# Tuning a nanobody against a PRC-barrel protein

The target, a PRC-barrel domain-containing protein from Paracoccaceae: MTEDLIATTETVRASSVTGTDVFNLQGDKIGTVDDIVIDKKSGAARYAVMSFGGFFGIGETYHPLPWEKLSYDSRLAGFVVDLDKQKLEAAPRFERGNDPDWRDPRFAADLRMYYGIPPML

The starting binder, a 116-residue nanobody: QVQLVESGGGLVQPRGSLRLSCAASGFTFSDYYYSWYRQAPGKEREMVSTIFVSASNKNYSDSVKGRFTISRDNAKNTVYLHMNSLKPEDTAVYYCNANNDRDNPWGQGTQVTVSS

Computed backbone of the complex, before any changes:
Amino acid sequence: MTEDLIATTETVRASSVTGTDVFNLQGDKIGTVDDIVIDKKSGAARYAVMSFGGFFGIGETYHPLPWEKLSYDSRLAGFVVDLDKQKLEAAPRFERGNDPDWRDPRFAADLRMYYGIPPML
Amino acid sequence: QVQLVESGGGLVQPRGSLRLSCAASGFTFSDYYYSWYRQAPGKEREMVSTIFVSASNKNYSDSVKGRFTISRDNAKNTVYLHMNSLKPEDTAVYYCNANNDRDNPWGQGTQVTVSS
């Protein structure tokens, strides 16, 4: 498998996206993609779930990131987002076993407002 | 016009408590999430706590977790920060911030001073 399929193809397997590092604009690693939340009706990726901290799922905090805010950078071999430490601390987040209701429009609105995504539907 | 007015700051002894209030006007209060930020002299402004619209979701910085509590009262258009077990390092100007997908207004701040 080529090490940069995410940057070089229009489609990727979800297994190639999970485990990919996430960086801030300064190039510091801030987490790793743990999962992708997909809209059942359209098949679209809605969120990347980034993990931060912990050890093999123990003590980890999860941050849902709107898919459209992720930019892949082949030099870093990972996703880049505009999240400094204070933004990350304030962001919507959850602990293992306490997933948000991914279909709740209020949850989607909080993420849209937080990450600066224009209203869509 | 959108306005946020903080109040409740003051001088308090270590291990004391204060309640800050942030009164909002000129917009639909329930359409925003709210944060408290603070800035001490010579330091960067830092996030203290955030309260979201959905599910009463709340976040706290590590430096205040367990000591501060954020809440919102949609009927009174007010956000609160209950500060307990105050320490000298909590001394700062505290700012209220509202945010949504359209704008990001800030209050003018209220001074909190913790001294022995």
């Amino acid at each position: 498998m080529t090490e940069d399929l995410i940057a070089t193809t229009e489609t990727v397997r979800a297994s190639s996206v999970t485990g990919t590092d996430v960086f801030n604009l300064q190039g510091d690693k801030i987490g790793t993609v743990d999962d992708i939340v997909i809209d059942k009706k359209s098949g679209a990726a809605r969120y990347a779930v980034m993990s931060f901290g912990g050890f093999f799922g123990i003590g980890e905090t999860y941050h849902p990131l709107p898919w459209e805010k992720l930019s892949y950078d082949s030099r870093l071999a990972g996703f880049v987002v505009d999240l400094d430490k204070q933004k990350l601390e304030a962001a919507p987040r959850f602990e293992r076993g306490n997933d948000p209701d991914w279909r709740d429009p209020r949850f989607a609105a909080d993420l849209r407002m937080y990450y600066g995504i224009p209203p869509m539907l | 016009q959108v306005q946020l007015v903080e109040s409740g700051g003051g001088l308090v002894q270590p291990r004391g408590s204060l309640r800050l209030s942030c009164a909002a006007s000129g917009f639909t209060f329930s359409d925003y999430y709210y944060s408290w930020y603070r800035q001490a002299p010579g330091k960067e402004r830092e996030m203290v706590s955030t309260i979201f619209v959905s599910a009463s979701n709340k976040n706290y910085s590590d430096s205040v977790k367990g000591r501060f509590t954020i809440s919102r009262d949609n009927a009174k258009n007010t956000v609160y920060l209950h500060m307990n077990s105050l320490k000298p390092e909590d001394t700062a100007v505290y700012y209220c911030n509202a945010n949504n997908d359209r704008d990001n207004p800030w209050g003018q701040g209220t001074q909190v001073t913790v001294s022995s």

The site spans two helical stretches of the target, around Gln86–Ala90 and Arg106–Tyr114, and nearby loop residues including Ala91, Pro92, Arg93 and Pro119. Every swap is in the nanobody, whose residues are numbered sequentially rather than by an antibody scheme. All structures and outcomes here are model predictions, and experiments might disagree.

## 1. Val53→Leu

The starting design has no reliable pose, so its CDR2 residue Val53 has no contacts to describe. Does Val53→Leu leave the target bound more firmly?

Yes, more firmly, the model predicts, and the swap is kept. Leu53 rests against target Arg106, Asp110 and Met113, and its backbone hydrogen-bonds to Asp110. Its extra reach may help the loop settle at this stage.

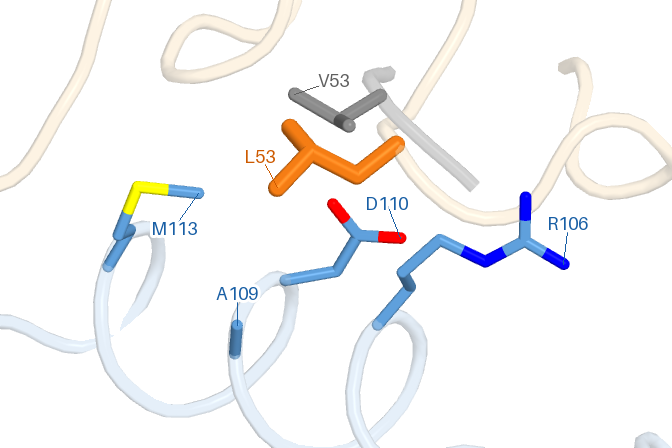
Val53→Leu beside Arg106, Ala109, Asp110 and Met113, with the old side chain gray, the new one orange and target residues blue. Here and below, any dashes link polar atoms that lie close in one sampled model; the text follows the consensus of the predictions, so the two can differ.

## 2. Asn57→Glu

Asn57, in CDR2, grazes target Pro92, Arg93, Phe107 and Asp110. Gain, loss or no change from Asn57→Glu?

A predicted loss, so Asn57 stays. The variant has no dependable pose. Repulsion from Asp110 may outweigh any attraction to Arg93.

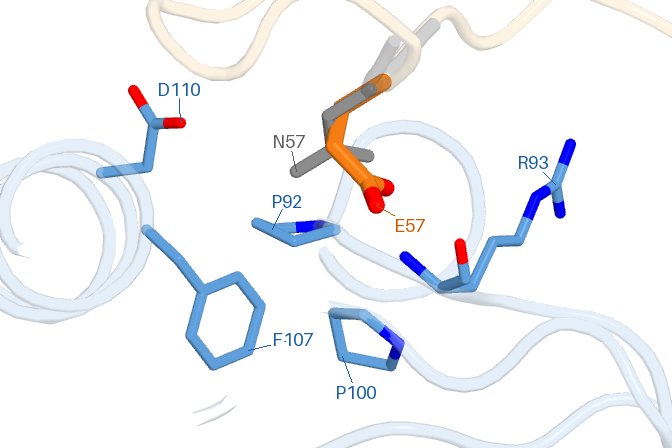
Asn57→Glu near target Pro92, Arg93, Phe107 and Asp110.

## 3. Tyr33→Leu

Tyr33, in CDR1, lies against target Met113 and Tyr114. Is Tyr33→Leu an affinity-raising swap?

No, predicted affinity drops sharply, and Tyr33 stays. The model cannot place this variant with confidence. Leucine is hydrophobic but probably cannot replace a flat ring against these two side chains.

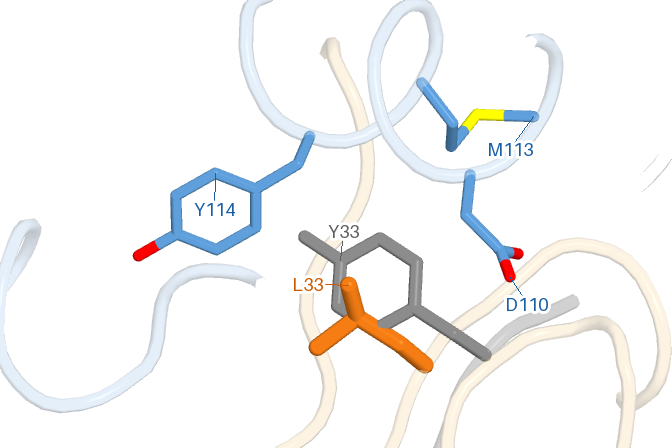
Tyr33→Leu beside target Asp110, Met113 and Tyr114.

## 4. Phe52→Trp

Phe52, in CDR2, sits against target Ala91, Pro92, Asp110 and Tyr114. Would Phe52→Trp improve on the best design so far?

Yes, it is a predicted improvement and is carried forward. Trp52 touches the same four residues, although binder Asn59 loses its packing against target Arg93. The larger ring probably fills the space between the target's loop and helix more fully.

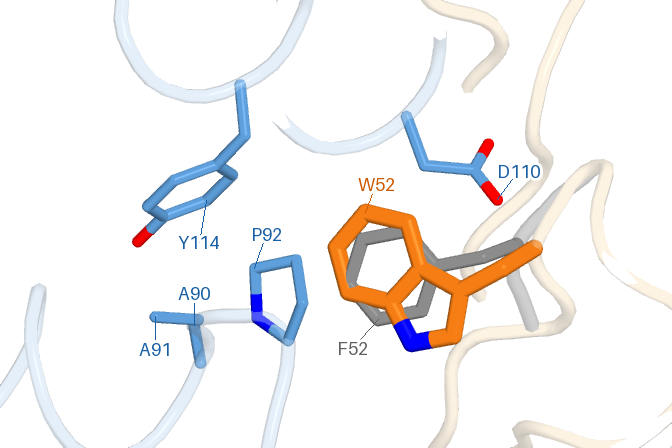
Phe52→Trp among target Ala90, Ala91, Pro92, Asp110 and Tyr114.

## 5. Ser54→Thr

Ser54, in CDR2, nestles against target Arg106 and Phe107, with a backbone hydrogen bond to Asp110. Does Ser54→Thr tighten the hold on the target?

No, the predicted hold is weaker, so Ser54 stays. Thr54 keeps the Asp110 bond and adds one to the backbone of Phe107, but loses serine's packing. The extra methyl group may not fit so close to the helix.

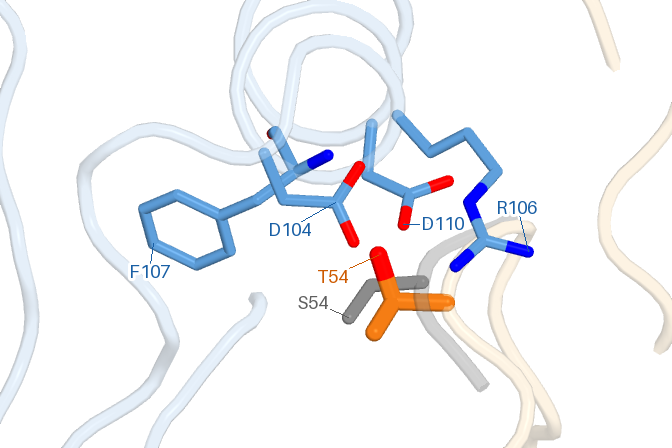
Ser54→Thr beside target Asp104, Arg106, Phe107 and Asp110.

## 6. Trp52→Ser

Trp52 spans target Ala91, Pro92, Asp110 and Tyr114. Is Trp52→Ser a gain, a loss or neither?

A large predicted loss, with no trustworthy pose, and Trp52 stays. Serine presumably leaves empty the space that either aromatic ring occupies.

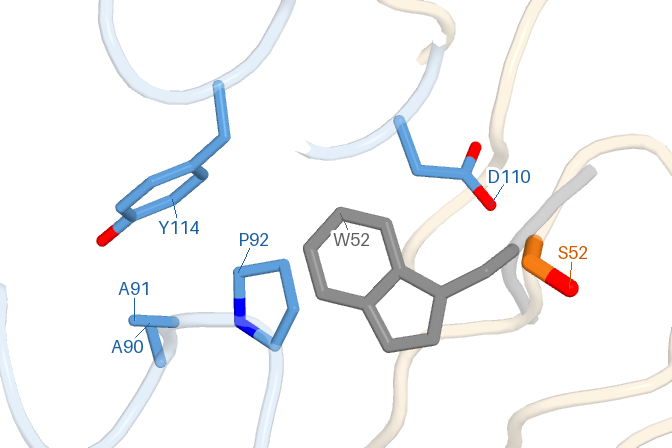
Trp52→Ser, laid onto the earlier design's pose, with target Ala90, Ala91, Pro92, Asp110 and Tyr114.

## 7. Asn99→Lys

Asn99, in CDR3, only brushes target Met113. Does Asn99→Lys raise affinity?

Yes, predicted affinity improves, and the swap joins Leu53 and Trp52. Lys99 hydrogen-bonds to the backbone of Met113. Carbonyls near a helix's end are often free to accept such a bond, though it may not be the reason for the gain.

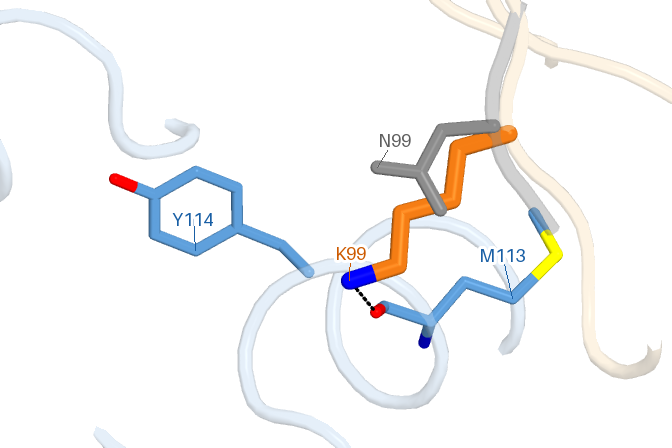
Asn99→Lys beside target Met113 and Tyr114.

## 8. Leu53→Trp

Leu53 touches target Arg106, Asp110 and Met113, with its backbone bonded to Asp110. Would Leu53→Trp give us a better binder?

No, the model predicts a major setback and finds no convincing pose. Leu53 stays. The bulky indole probably pushes CDR2 away from the helix.

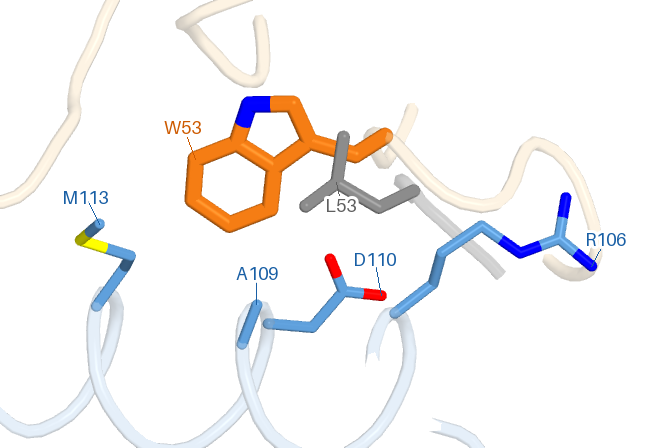
Leu53→Trp beside target Arg106, Ala109, Asp110 and Met113.

## 9. Lys99→Thr

Lys99 donates a hydrogen bond to the backbone of target Met113. Is the target held more firmly after Lys99→Thr?

No, about as firmly in the prediction, so Lys99 stays. Thr99 makes only glancing contact with Met113, which suggests that the hydrogen bond is dispensable. The contacts do not explain why threonine matches lysine when asparagine does not.

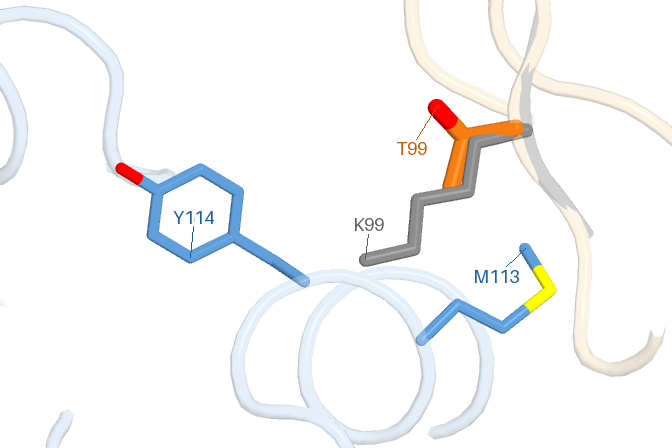
Lys99→Thr beside target Met113 and Tyr114.

## 10. Lys99→Ile

Lys99 still reaches the backbone of target Met113. Gain, loss or no change from Lys99→Ile?

A predicted loss, and Lys99 remains. Ile99 skims Met113 just as threonine does, so contacts cannot separate them. A wholly nonpolar side chain may be a poor match for this lightly engaged spot.

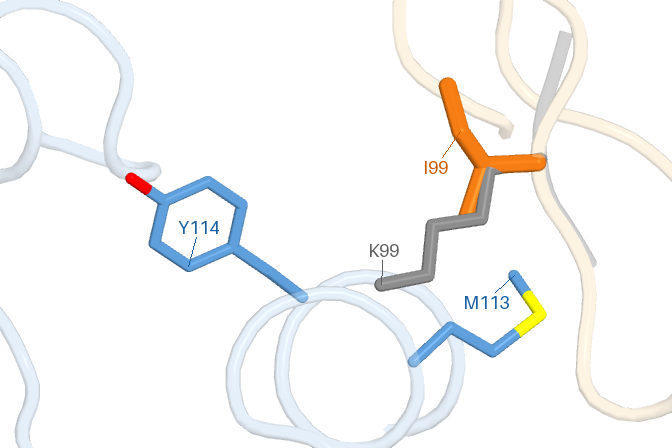
Lys99→Ile beside target Met113 and Tyr114.

## 11. Asn59→Phe

Asn59, in CDR2, hydrogen-bonds to the backbone of target Glu89, Ala90 and Ala91. Is Asn59→Phe a swap that increases affinity?

No, predicted affinity falls steeply, and Asn59 stays. Phe59 leans on target Arg93 instead, while binder Met47 loses contact with target Glu89. A phenyl ring cannot replace the amide's hydrogen bonds, which likely anchor this side of the interface.

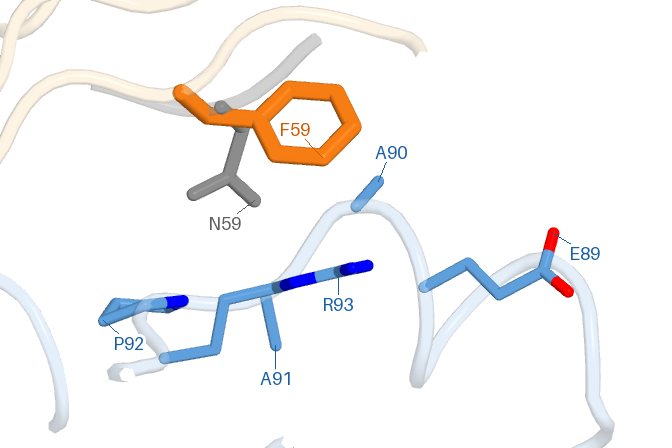
Asn59→Phe along target Glu89, Ala90, Ala91, Pro92 and Arg93.

## 12. Leu53→Arg

Leu53 lies against target Arg106, Asp110 and Met113. Would Leu53→Arg be a step up from the best design so far?

No, it is a large predicted setback, and Leu53 stays. Arg53 forms a salt bridge with Asp110 and keeps the backbone bond, but loses Met113. Binder Tyr33 shifts from target Tyr114 toward Asp110, and binder Ser54 loses its Arg106 packing and backbone bond to Asp110. New hydrogen bonds, from Ser54 to target Asp104 and from binder Asn59 to the target's Arg93 backbone, apparently cannot repay this disruption.

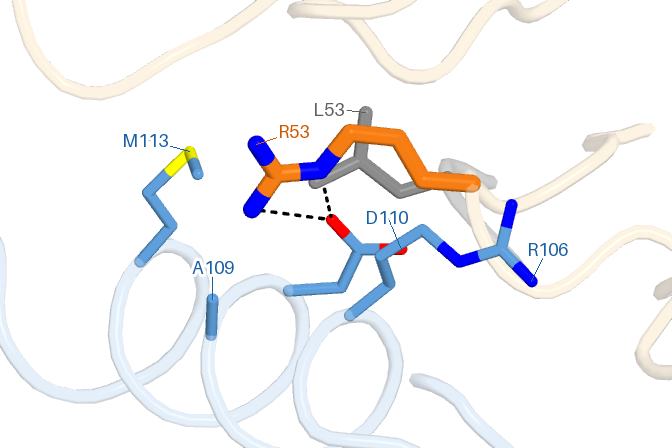
Leu53→Arg beside target Arg106, Ala109, Asp110 and Met113.

## 13. Tyr33→Arg

Tyr33 covers target Met113 and Tyr114. Does Tyr33→Arg make for a firmer grip?

No, the predicted grip is much weaker, and no reliable pose emerges. Tyr33 stays. Although target Asp110 is nearby, a flexible, charged side chain seems ill suited to this largely nonpolar patch.

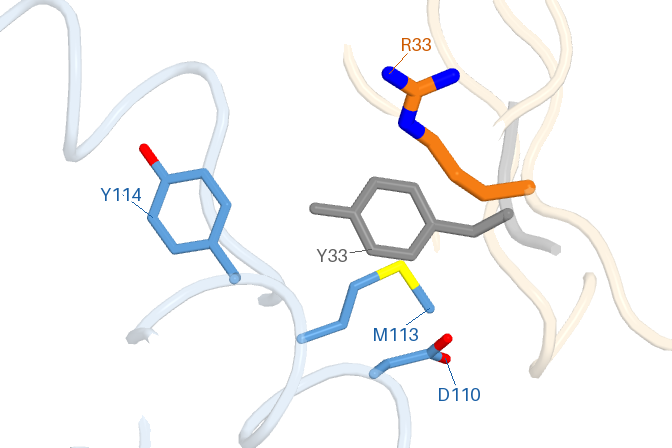
Tyr33→Arg beside target Asp110, Met113 and Tyr114.

## 14. Asn59→Lys

Asn59 bonds to the target backbone from Glu89 to Ala91. Does Asn59→Lys bring a gain, a loss or no change?

A heavy predicted loss, leaving the pose uncertain, so Asn59 stays. Lysine can donate hydrogen bonds but cannot accept them, and it is probably too long to reproduce the amide's fit.

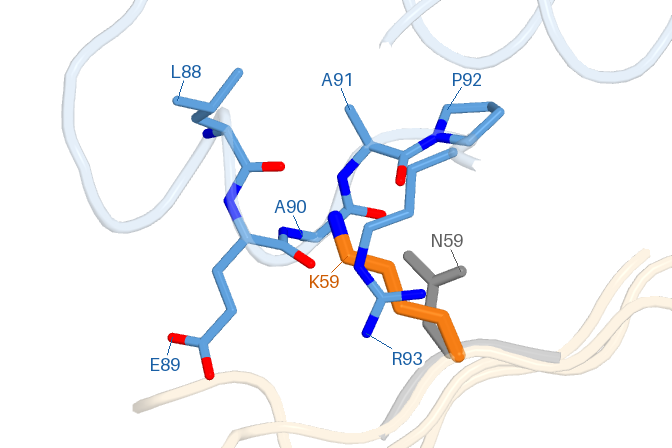
Asn59→Lys, laid onto the earlier design's pose, along target Leu88 to Arg93.

## 15. Tyr33→Trp

Tyr33 presses its ring against target Met113 and Tyr114. Does Tyr33→Trp improve affinity?

No, predicted affinity falls, though less than with leucine or arginine, and Tyr33 stays. Trp33 keeps both contacts, while binder Ser54 gains a hydrogen bond to target Asp104 and binder Asn100 meets target Met113. However, binder Met47 leaves target Glu89 and Ala90, and binder Asp101 leaves target Pro119. The larger ring seems to nudge the whole nanobody.

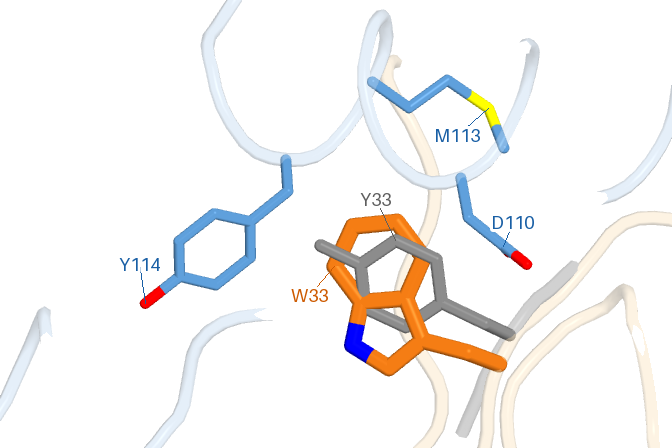
Tyr33→Trp beside target Asp110, Met113 and Tyr114.

## 16. Leu53→Phe

Leu53 fits against target Arg106, Asp110 and Met113. Would adopting Leu53→Phe improve the binder?

No, the prediction is a severe setback without a credible pose, and Leu53 stays. As with tryptophan, a rigid ring is probably too bulky here.

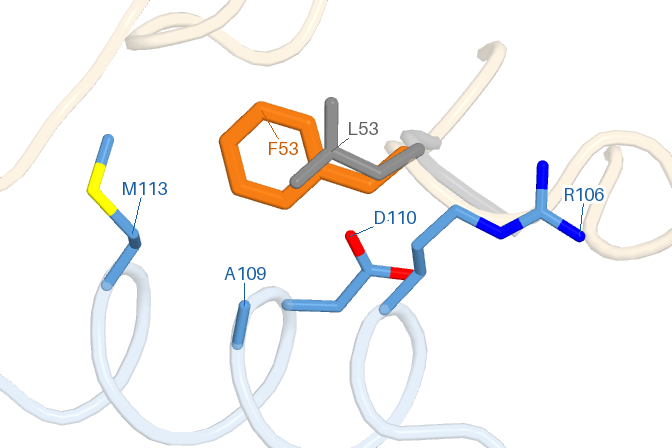
Leu53→Phe beside target Arg106, Ala109, Asp110 and Met113.

## 17. Leu53→Val

Leu53 contacts target Arg106, Asp110 and Met113. With Trp52 and Lys99 now present, does returning to the starting residue through Leu53→Val bind the target more firmly?

No, predicted binding is about the same, so Leu53 stays. Val53 loses Met113 but keeps Arg106, Asp110 and the backbone bond. Binder Asp101 also loses Met113, while binder Asn57 gains a hydrogen bond to the backbone of target Arg93. Leucine's advantage in round 1 seems to depend on context, perhaps fading once other swaps steady the pose.

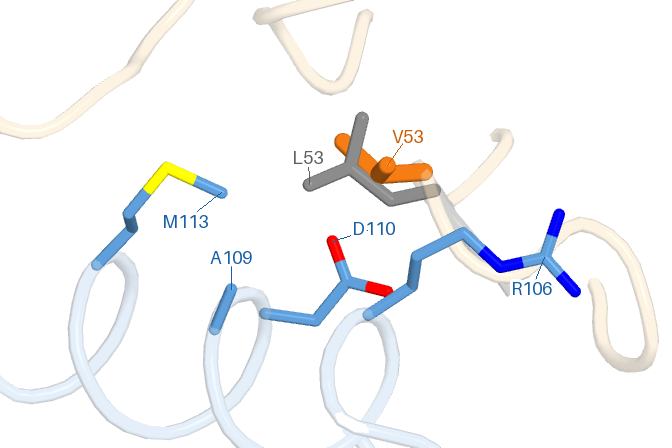
Leu53→Val beside target Arg106, Ala109, Asp110 and Met113.

## What this target wants from a binder

The best design overall carries Phe52→Trp, Val53→Leu and Asn99→Lys: QVQLVESGGGLVQPRGSLRLSCAASGFTFSDYYYSWYRQAPGKEREMVSTIWLSASNKNYSDSVKGRFTISRDNAKNTVYLHMNSLKPEDTAVYYCNAKNDRDNPWGQGTQVTVSS

It is predicted to bind far better than the start, with moderate confidence in the modelled interface.

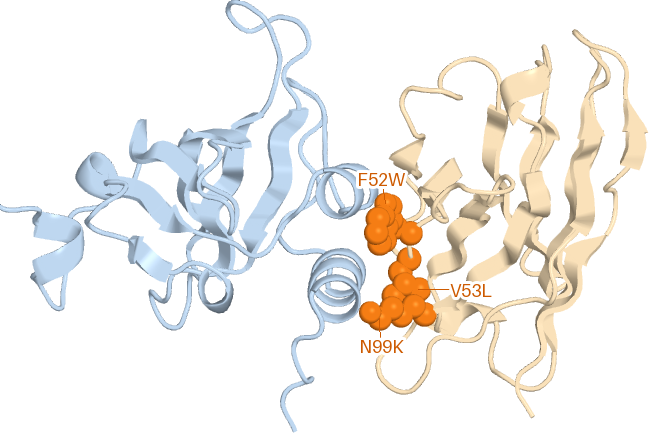
The final complex, with the target pale blue, the binder pale orange and side chains that differ from the start as orange spheres.

The predictions favor an interface carried by CDR2 and Tyr33. Binder position 52 wants a large aromatic, preferably tryptophan, between target Pro92 and Tyr114. Position 53 wants a compact aliphatic residue, leucine or valine, and position 54 a small serine, with both backbones bonded to target Asp110. Asparagine at 59 suits the target's Glu89–Ala91 backbone, and tyrosine at 33 suits its Met113 and Tyr114. Position 99 accepts lysine or threonine.

Around this core, binder Met47 rests on target Glu89 and Ala90, and binder Asp101 forms a salt bridge with target Arg112. The backbones of binder Tyr60 and Asp62 bond to target Arg93 and Glu89, respectively. Binder Asp62 and Lys65 also sit near like charges, target Glu89 and Arg93. None of these positions is tested by a swap.

The predictions argue most strongly against rings or arginine at 53, serine at 52, phenylalanine or lysine at 59, and leucine or arginine at 33. They also disfavor tryptophan at 33, threonine at 54, glutamate at 57 and isoleucine at 99. Above all, they favor side chains that fit the available space, since a new salt bridge or hydrogen bond does not make up for disturbed packing in these models.